User: Which surface of the DUF7768 domain-containing protein from Patescibacteria group does this antibody Fv cover, before anything is mutated?
Target sequence: MKTTKLVLVSYPLEGNLLTCLDEIQKICINVQRAKYIPVAPQIFAIADKQNTDEQVRKVVLNCTKMCLSNMLVNELWMYGSVLTRDMIVSVRLASRYKIPIVPKSEIALRIFMP
Starting binder: VH: EVQLVESGGGLVKPGGSLKLSCTASGFTFSSYGMSWVRQTPEKRLEWVAFINYDGNIKYYPDTVKGRFTISRDNAENTLYLQMSSLKSEDTAIYYCARRKETYFEYWGLGTTLTVSS VL: DIQMTQSPSSLSASLGGRVTITCKASQDILALVAWYQHKPGKGPRLLIHYLDILGPGIPSRFSGSGSGRDYSFSISNLEPEDVATYYCLQFYSGTSFGAGTKLELK

Co-folded model of the target and the binder:
């Protein structure tokens, strides 16, 4: 029996969040095509029109912390052209709980490539 | 257990060339990125090369780019550093280091390169 | 290039004591810092990575902290085995080490 892996999507929430949402949706499609299940808290956090940009980042960070600290996901996949402090929190938690970090961006590949 | 053993150091004149080797054991070599890091006579540590697990991606700092080439033979569990156009500033102890994601997890004992007239 | 300014260059402390070594980066490195121990005749040993996460087999008397450009490393309950040179490493952009801190026991 093959077990499908849950992948937490890490993406920098900087600048225009609607642009970020477009990129995150493309990422999720690609993750599904690779036969994984994408976990992307950014999508529902941005869709809630009551959230300010700061509230979006806080919601995403809290969800990400829960997923990693409780080992609810199998891998952390790192995207985007920059690394933010919130993304580094996710990396530190993934490292602490021995959740594989998979670099998908140029900057992440330079730092996290095996 | 994990062992990294460097070899090939020696005395070389400025402008010369030398190839260092690092033999790995106690782990699946082909699953890990590797680096070379050197310690100068002033006791400073400097990263000088990185190669990913299958050898398709390599990085160098500007100080050695164009003069040093990192390579690997996964069938022989061996890492290499080909150095050319050597300068006195390249005098150092050269360490082979295993990279796992975010850090240099294990290091060898080093091999000494001296570049002198 | 990111410069790491490590201080002090040397220090002396008593068994059972506590020491703190600092590194200041030339720019924000987002806590992408590691700390190494180096003894003559041996390769460097990873103590801490990602600011405050202990390396494999490293006792909890080693610790790290900091943010932005300013980072600290501490050893509590000093033991004779802690006589060594200690280095910080940033890995946010390229890789660069601090100049090292030589620790001696009185």
């Amino acid at each position: 029996m093959k077990t499908t892996k849950l992948v937490l999507v890490s993406y920098p929430l900087e600048g225009n969040l609607l642009t970020c949402l477009d990129e995150i949706q493309k990422i999720c499609i690609n993750v599904q095509r690779a036969k994984y299940i994408p976990v992307a808290p950014q999508i529902f956090a941005i869709a809630d029109k009551q959230n300010t940009d700061e509230q979006v980042r806080k919601v995403v960070l809290n969800c990400t912390k829960m997923c990693l600290s409780n080992m609810l996901v199998n891998e952390l996949w790192m995207y985007g052209s920059v690394l933010t402090r919130d993304m580094i929190v996710s990396v530190r938690l993934a490292s602490r709980y021995k959740i594989p970090i998979v670099p998908k961006s140029e900057i992440a590949l330079r730092i996290f490539m095996p | 257990e994990v062992q990294l053993v460097e070899s090939g150091g020696g005395l070389v004149k400025p402008g010369g060339s030398l190839k260092l080797s690092c033999t790995a054991s106690g782990f699946t070599f082909s699953s890990y990125g590797m680096s070379w890091v050197r310690q100068t006579p002033e006791k400073r540590l400097e990263w000088v090369a990185f190669i990913n697990y299958d050898g398709n991606i390599k990085y160098y700092p500007d100080t050695v780019k164009g003069r040093f080439t990192i390579s690997r033979d996964n069938a022989e569990n061996t890492l290499y550093l080909q150095m050319s156009s050597l300068k006195s500033e390249d005098t150092a102890i050269y360490y082979c280091a295993r990279r796992k994601e975010t850090y240099f997890e294990y290091w060898g004992l080093g091999t000494t390169l001296t570049v002198s007239s | 290039d990111i410069q790491m300014t490590q201080s002090p260059s040397s220090l002396s402390a008593s068994l059972g004591g506590r020491v703190t070594i600092t590194c200041k980066a030339s720019q924000d490195i987002l806590a992408l810092v590691a700390w190494y121990q180096h003894k003559p005749g041996k390769g460097p040993r990873l103590l801490i990575h990602y600011l405050d996460i202990l390396g494999p087999g490293i006792p909890s008397r080693f610790s790290g902290s900091g943010s932005g450009r300013d980072y600290s490393f501490s050893i509590s309950n000093l033991e004779p085995e802690d006589v060594a040179t200690y280095y910080c490493l940033q890995f946010y952009s390229g890789t660069s080490f601090g100049a090292g801190t030589k620790l001696e026991l009185k």

Model: It covers two neighbouring stretches. One is a helix that offers the target's Arg85, Ile88, Val91, Arg92, Ser95 and Arg96, so it is rich in positive charge. The other is the C-terminal end, from Leu109 to Pro114, which is mostly greasy. The light chain (LC) sits mainly over the helix, while the heavy chain (HC) leans on the C-terminal end. Residues are numbered straight along each chain. The poses, and every gain, loss or tie discussed here, are computational estimates, not measurements.

User: Would you expect HC serine 31 to tyrosine, HC tyrosine 32 to glutamate and LC tyrosine 50 to aspartate to loosen this binder's hold on the target?

Model: Yes, the hold is predicted to loosen greatly, so the start remains the running best. The two HC residues, in CDR-H1, have no steady contact to lose. LC Tyr50, in CDR-L2, lies against the target's Val91, Arg92, Ser95 and Phe112, and its backbone hydrogen-bonds to Arg92. The mutant has no reliably modelled pose. Losing Tyr50's broad aromatic ring may contribute, but the three mutations can't be separated.

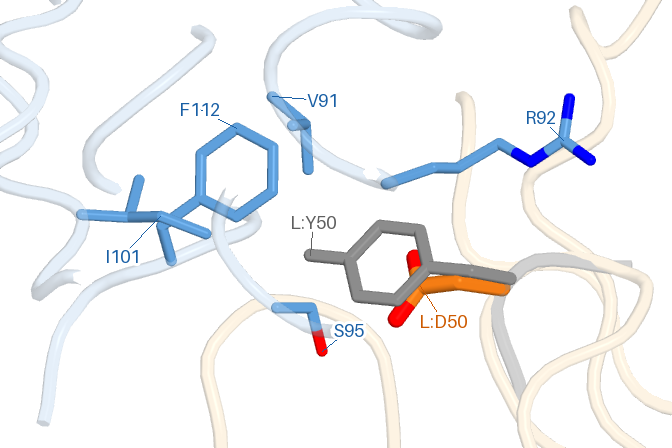
LC tyrosine 50 to aspartate, laid onto the earlier pose, near target Val91, Arg92, Ser95, Ile101 and Phe112; old side chain gray, new one orange, target blue. Here and below, any dashes link polar atoms that lie close in one sampled model; a bond that most other predictions lack is treated as absent in the text.

User: Is binding to the target preserved in the variant with HC isoleucine 57 to threonine, LC leucine 30 to serine and LC leucine 32 to glutamate?

Model: No, it is predicted to be far weaker, and the start stays in place. HC Ile57, in CDR-H2, covers the target's Met113. In CDR-L1, LC Leu30 nestles against Leu83, Arg85 and Ile88, and LC Leu32 against Ile88 and Ile111. All three replacements are more polar, which probably suits these greasy neighbours poorly. The model gives no trustworthy docking for the mutant, and the trial doesn't show which mutation matters most.

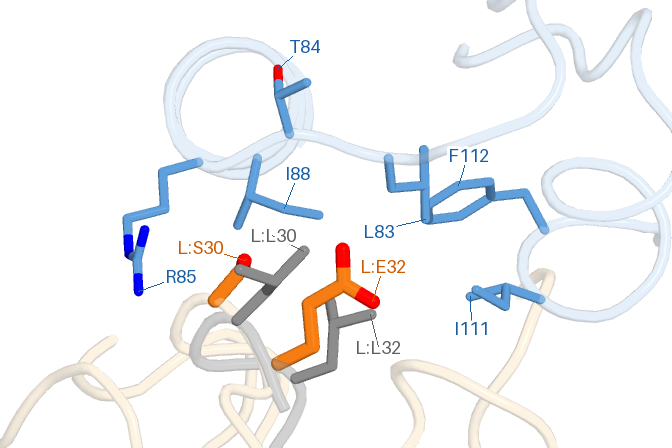
LC leucine 30 to serine and leucine 32 to glutamate, laid onto the earlier pose, near target Leu83, Thr84, Arg85, Ile88, Ile111 and Phe112.

User: Describe the change in predicted affinity resulting from LC alanine 31 to aspartate.

Model: Predicted affinity holds steady, so the mutation isn't carried forward. Ala31, in CDR-L1, makes no lasting contact. Asp31 is modelled in salt bridges with the target's Arg85 and Arg92, as its negative charge would allow. The contacts don't explain why this brings no predicted gain.

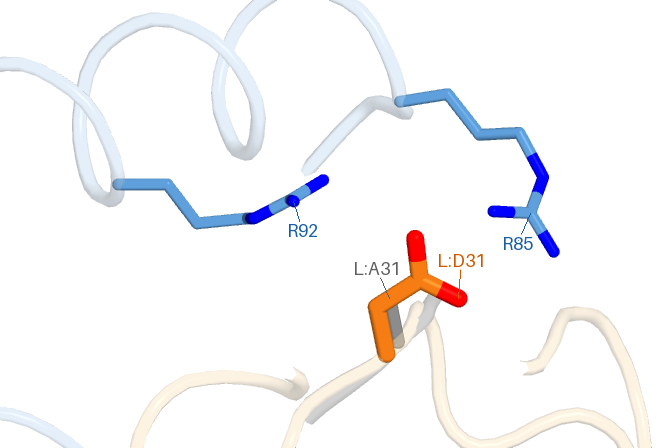
LC alanine 31 to aspartate, with target Arg85 and Arg92.

User: I need a binder at least as good as the running best. Does the variant with LC histidine 49 to leucine and LC aspartate 52 to glutamine clear that bar?

Model: No, it is predicted to fall short, and the start is kept. His49, a framework residue, only brushes the target's Ser95, and Leu49 loses even that. Asp52, in CDR-L2, forms a salt bridge with Arg92, whereas Gln52 merely grazes it. LC Tyr50 also lets go of Phe112. A likely reason is that glutamine has no charge to offer Arg92, though the paired mutations leave the blame shared.

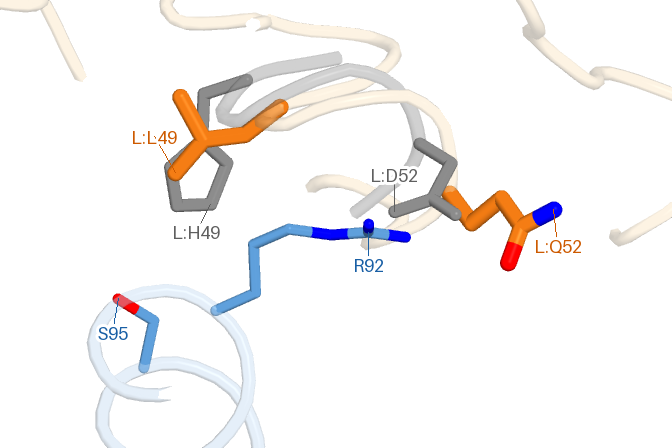
LC aspartate 52 to glutamine and histidine 49 to leucine, with target Arg92 and Ser95.

User: Would you expect HC arginine 99 to glutamine, LC leucine 51 to alanine and LC threonine 95 to histidine to loosen the hold?

Model: Yes, it is expected to loosen, and the start still leads. HC Arg99, in CDR-H3, has a marginal contact with the target's Met113 that Gln99 doesn't keep. LC Leu51, in CDR-L2, rests on Arg92, and the shorter Ala51 doesn't reach it. LC position 95, in CDR-L3, has no steady contact either way. The lost contacts may contribute, but no single mutation can be blamed.

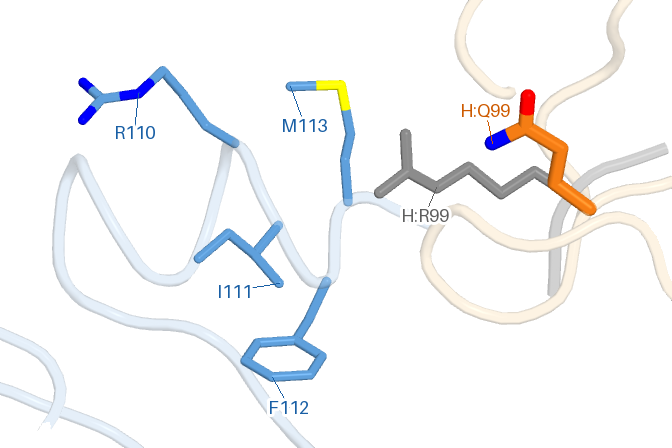
HC arginine 99 to glutamine, with target Arg110, Ile111, Phe112 and Met113.

User: Is binding preserved in the HC arginine 99 to isoleucine variant?

Model: No, it is predicted to be much reduced, so Arg99 stays. This is a single mutation, so the result belongs to it. Arg99's slight touch on the target's Met113 gives way to a mutant whose docking the model can't settle. Losing the positive charge may matter, but so small a contact doesn't account for so large a drop.

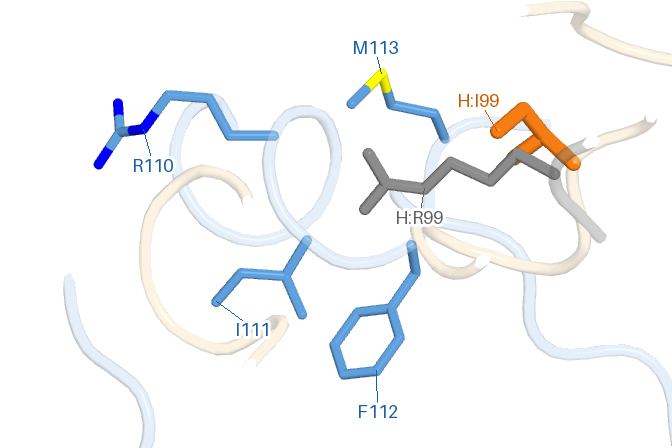
HC arginine 99 to isoleucine, with target Arg110, Ile111, Phe112 and Met113.

User: Describe the change in predicted affinity resulting from HC tyrosine 32 to isoleucine.

Model: Predicted affinity holds steady, and the running best keeps its tyrosine. Tyr32, in CDR-H1, has no steady contact, and Ile32 gains only a faint one with the target's Pro114. The position probably sits too far out to count for much with either side chain.

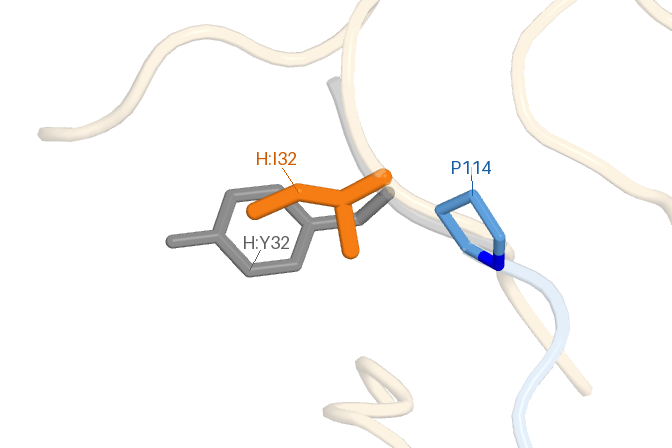
HC tyrosine 32 to isoleucine, with target Pro114.

User: Does the variant with HC tyrosine 53 to asparagine and HC arginine 99 to lysine at least equal the running best?

Model: Yes, it is predicted to match it, though without a gain neither mutation is adopted. In CDR-H2, Tyr53 and Asn53 both just graze the target's Pro114. In CDR-H3, Lys99 drops Arg99's light touch on Met113. Lysine does keep the positive charge, which may be why this swap is tolerated.

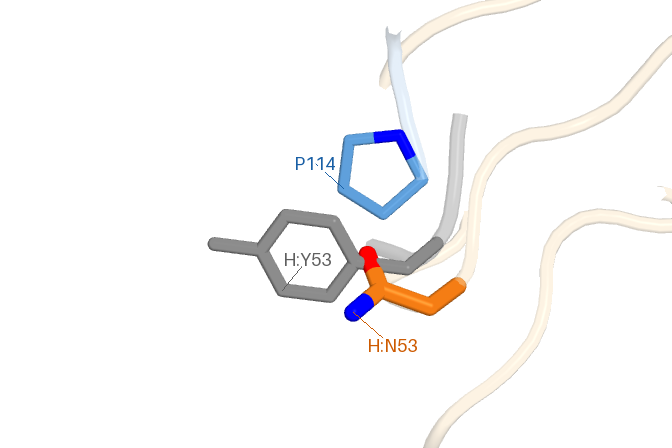
HC tyrosine 53 to asparagine, with target Pro114.

User: Would you expect LC isoleucine 53 to arginine to loosen the hold?

Model: Yes, severely, according to the prediction, so Ile53 remains. In CDR-L2, Ile53 lies over the target's Arg92 and Arg96. With Arg53 the model finds no dependable pose. The likely reason is repulsion, since a positive charge is being pushed towards two others.

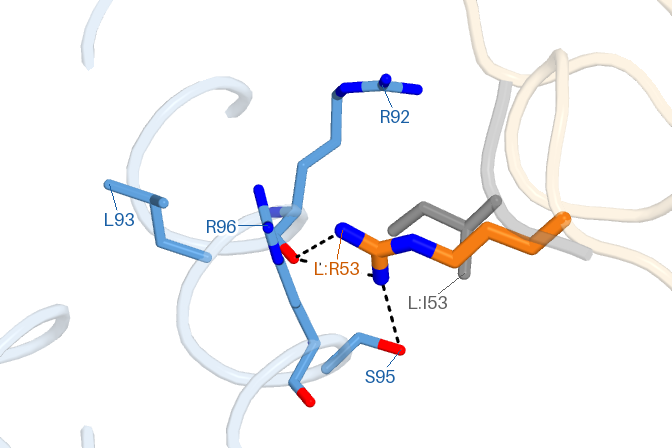
LC isoleucine 53 to arginine, with target Arg92, Leu93, Ser95 and Arg96.

User: Is binding preserved in the LC aspartate 52 to valine variant?

Model: No, it is predicted to be far weaker, and Asp52 stays. Asp52's salt bridge with the target's Arg92 can't be made by valine, which has no charge. That probably costs the complex an important anchor, and the mutant's docking is left unresolved.

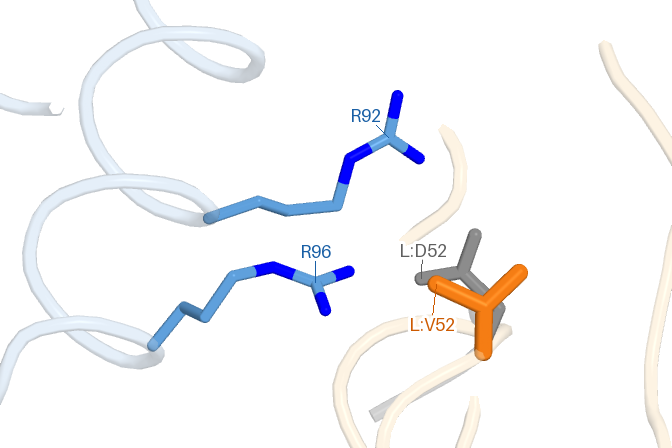
LC aspartate 52 to valine, with target Arg92 and Arg96.

User: Describe the change in predicted affinity resulting from HC threonine 102 to glycine together with LC leucine 51 to alanine.

Model: Predicted affinity rises, and this mutant becomes the running best, carrying both mutations. In CDR-H3, Thr102 only skims the target's Ile111 and Phe112, while Gly102 forms a backbone-to-backbone hydrogen bond with Ile111. Next to it, HC Glu101 now hydrogen-bonds to Ser95 and rests on Ile101. LC Ala51 gives up Leu51's contact with Arg92. Glycine's small size may let the loop settle closer, but the gain belongs to the pair.

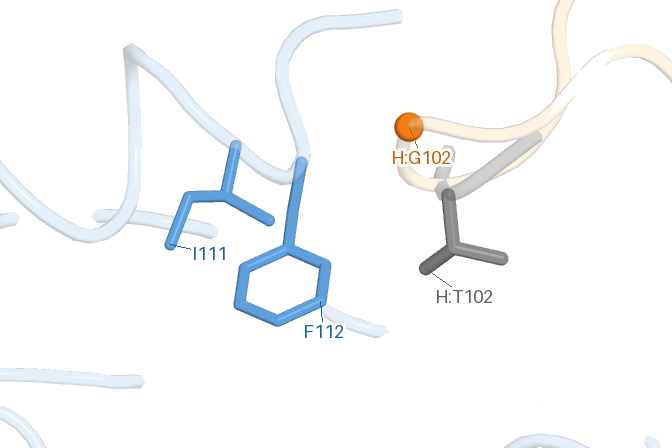
HC threonine 102 to glycine, with target Ile111 and Phe112.

User: On that new background, does the variant with HC arginine 99 to lysine, LC isoleucine 53 to glutamate and LC tyrosine 92 to arginine clear the bar?

Model: Yes, and it is predicted to surpass it, so all three mutations are carried forward. HC Arg99's side chain had been hydrogen-bonding to the backbone of the target's Arg110 and Ile111, which Lys99 only grazes. LC Ile53 lay on Arg92, and Glu53 forms salt bridges with Arg92 and Arg96. LC Arg92, in CDR-L3, makes only light contact with the target's Leu83 and Ile111. HC Tyr59 gains Arg110, while LC Leu32 loses Ile111. Glu53's charge plausibly helps, but the trio isn't separated.

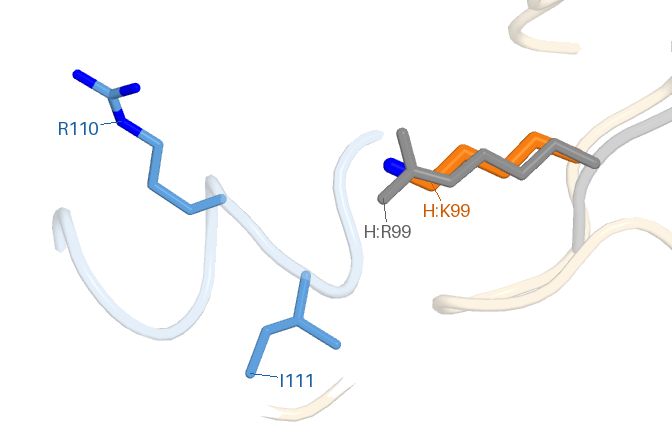
HC arginine 99 to lysine, with target Arg110 and Ile111.

User: Would you expect HC glycine 102 to aspartate to loosen the hold of this running best?

Model: Yes, by a large margin in the prediction, so Gly102 stays. The contacts don't explain it well. Asp102 keeps the backbone hydrogen bond with the target's Ile111 and also lies against that residue, and the HC Lys99 side chain gains a hydrogen bond to the backbone of Met113. The only listed loss is LC Leu30's contact with Arg85.

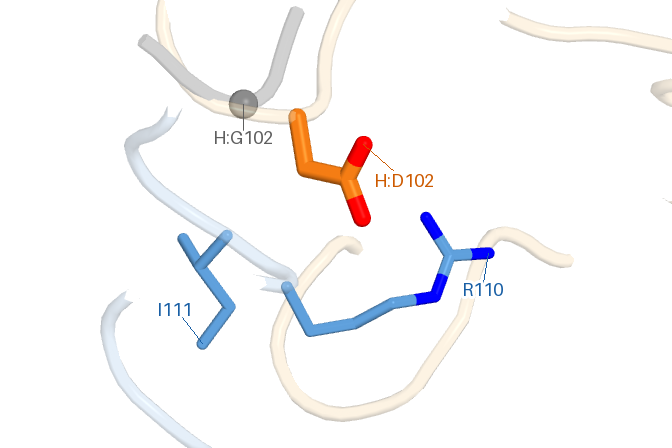
HC glycine 102 to aspartate, with target Arg110 and Ile111.

User: Is binding preserved in the LC leucine 30 to lysine variant?

Model: No, it is predicted to be drastically reduced, and Leu30 is kept. Leu30 sits among the target's Leu83, Arg85 and Ile88. With Lys30 the whole pose moves, leaving the lysine just brushing Glu14. Three contacts disappear: HC Glu101 with Ser95, LC Asp28 with Arg85, and LC Glu53 with Arg92. A positive charge beside Arg85 is probably unwelcome.

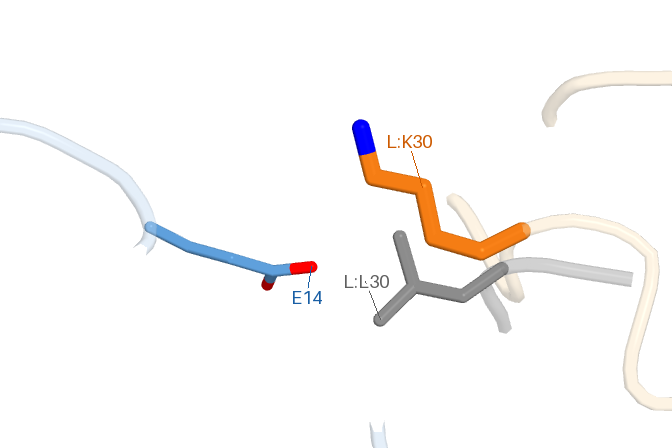
LC leucine 30 to lysine, with the old binder laid onto the new pose, near target Glu14.

User: Describe the change in predicted affinity resulting from LC alanine 31 to aspartate, now on the current running best.

Model: Predicted affinity rises, and Asp31 joins the running best. Ala31 hardly meets the target's Arg92, whereas Asp31 forms a salt bridge with it, a natural match of opposite charges. The same mutation made no predicted difference on the starting design, so its value seems to depend on the surrounding mutations, though the contacts don't show how.

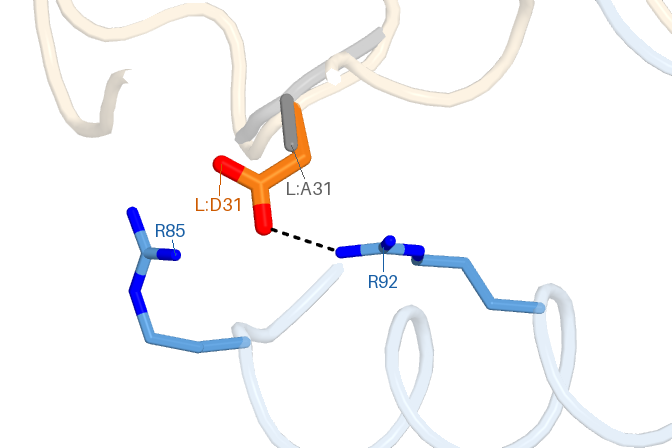
LC alanine 31 to aspartate, with target Arg85 and Arg92.

User: Which design stands as the overall best, and what does it contain?

Model: It is this last mutant, predicted to bind far better than the start. It combines HC Lys99 and Gly102 with LC Asp31, Ala51, Glu53 and Arg92, and its modelled interface is confident.
Best design: VH: EVQLVESGGGLVKPGGSLKLSCTASGFTFSSYGMSWVRQTPEKRLEWVAFINYDGNIKYYPDTVKGRFTISRDNAENTLYLQMSSLKSEDTAIYYCARKKEGYFEYWGLGTTLTVSS VL: DIQMTQSPSSLSASLGGRVTITCKASQDILDLVAWYQHKPGKGPRLLIHYADELGPGIPSRFSGSGSGRDYSFSISNLEPEDVATYYCLQFRSGTSFGAGTKLELK

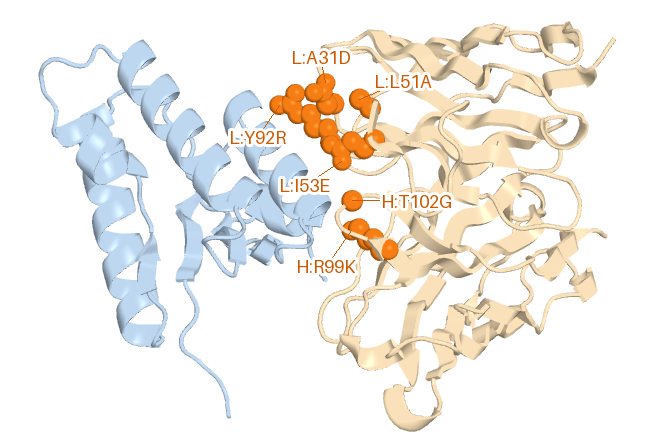
The whole final complex, target pale blue and binder pale orange, with the side chains that differ from the start as orange spheres.

User: So what does this target want from a binder?

Model: The predictions favor negative charge on the light chain facing the target's Arg85, Arg92 and Arg96. Asp52 has the firmest support, since valine alone fails there. Glu53 arrives in a winning trio, while arginine alone fails at that position. Asp31 helps only on the later background, and Asp28, which pairs with Arg85, is never varied.

Between those charges, LC Leu30 should stay greasy, and lysine is to be avoided. LC Leu32 and the aromatic Tyr50 look worth keeping, though both were replaced only in groups.

On the heavy chain, Phe50, Asn52 and Ile57 cover Met113, and Tyr53 meets Pro114. The case for a greasy residue at 57 rests on one grouped trial. Position 99 favors arginine or lysine over isoleucine. Glycine suits 102, where aspartate fails, and leaves Glu101 reaching Ser95.

Above all, avoid placing positive charge against the arginine-rich helix at LC 30 or 53, and avoid removing the negative charge at LC 52.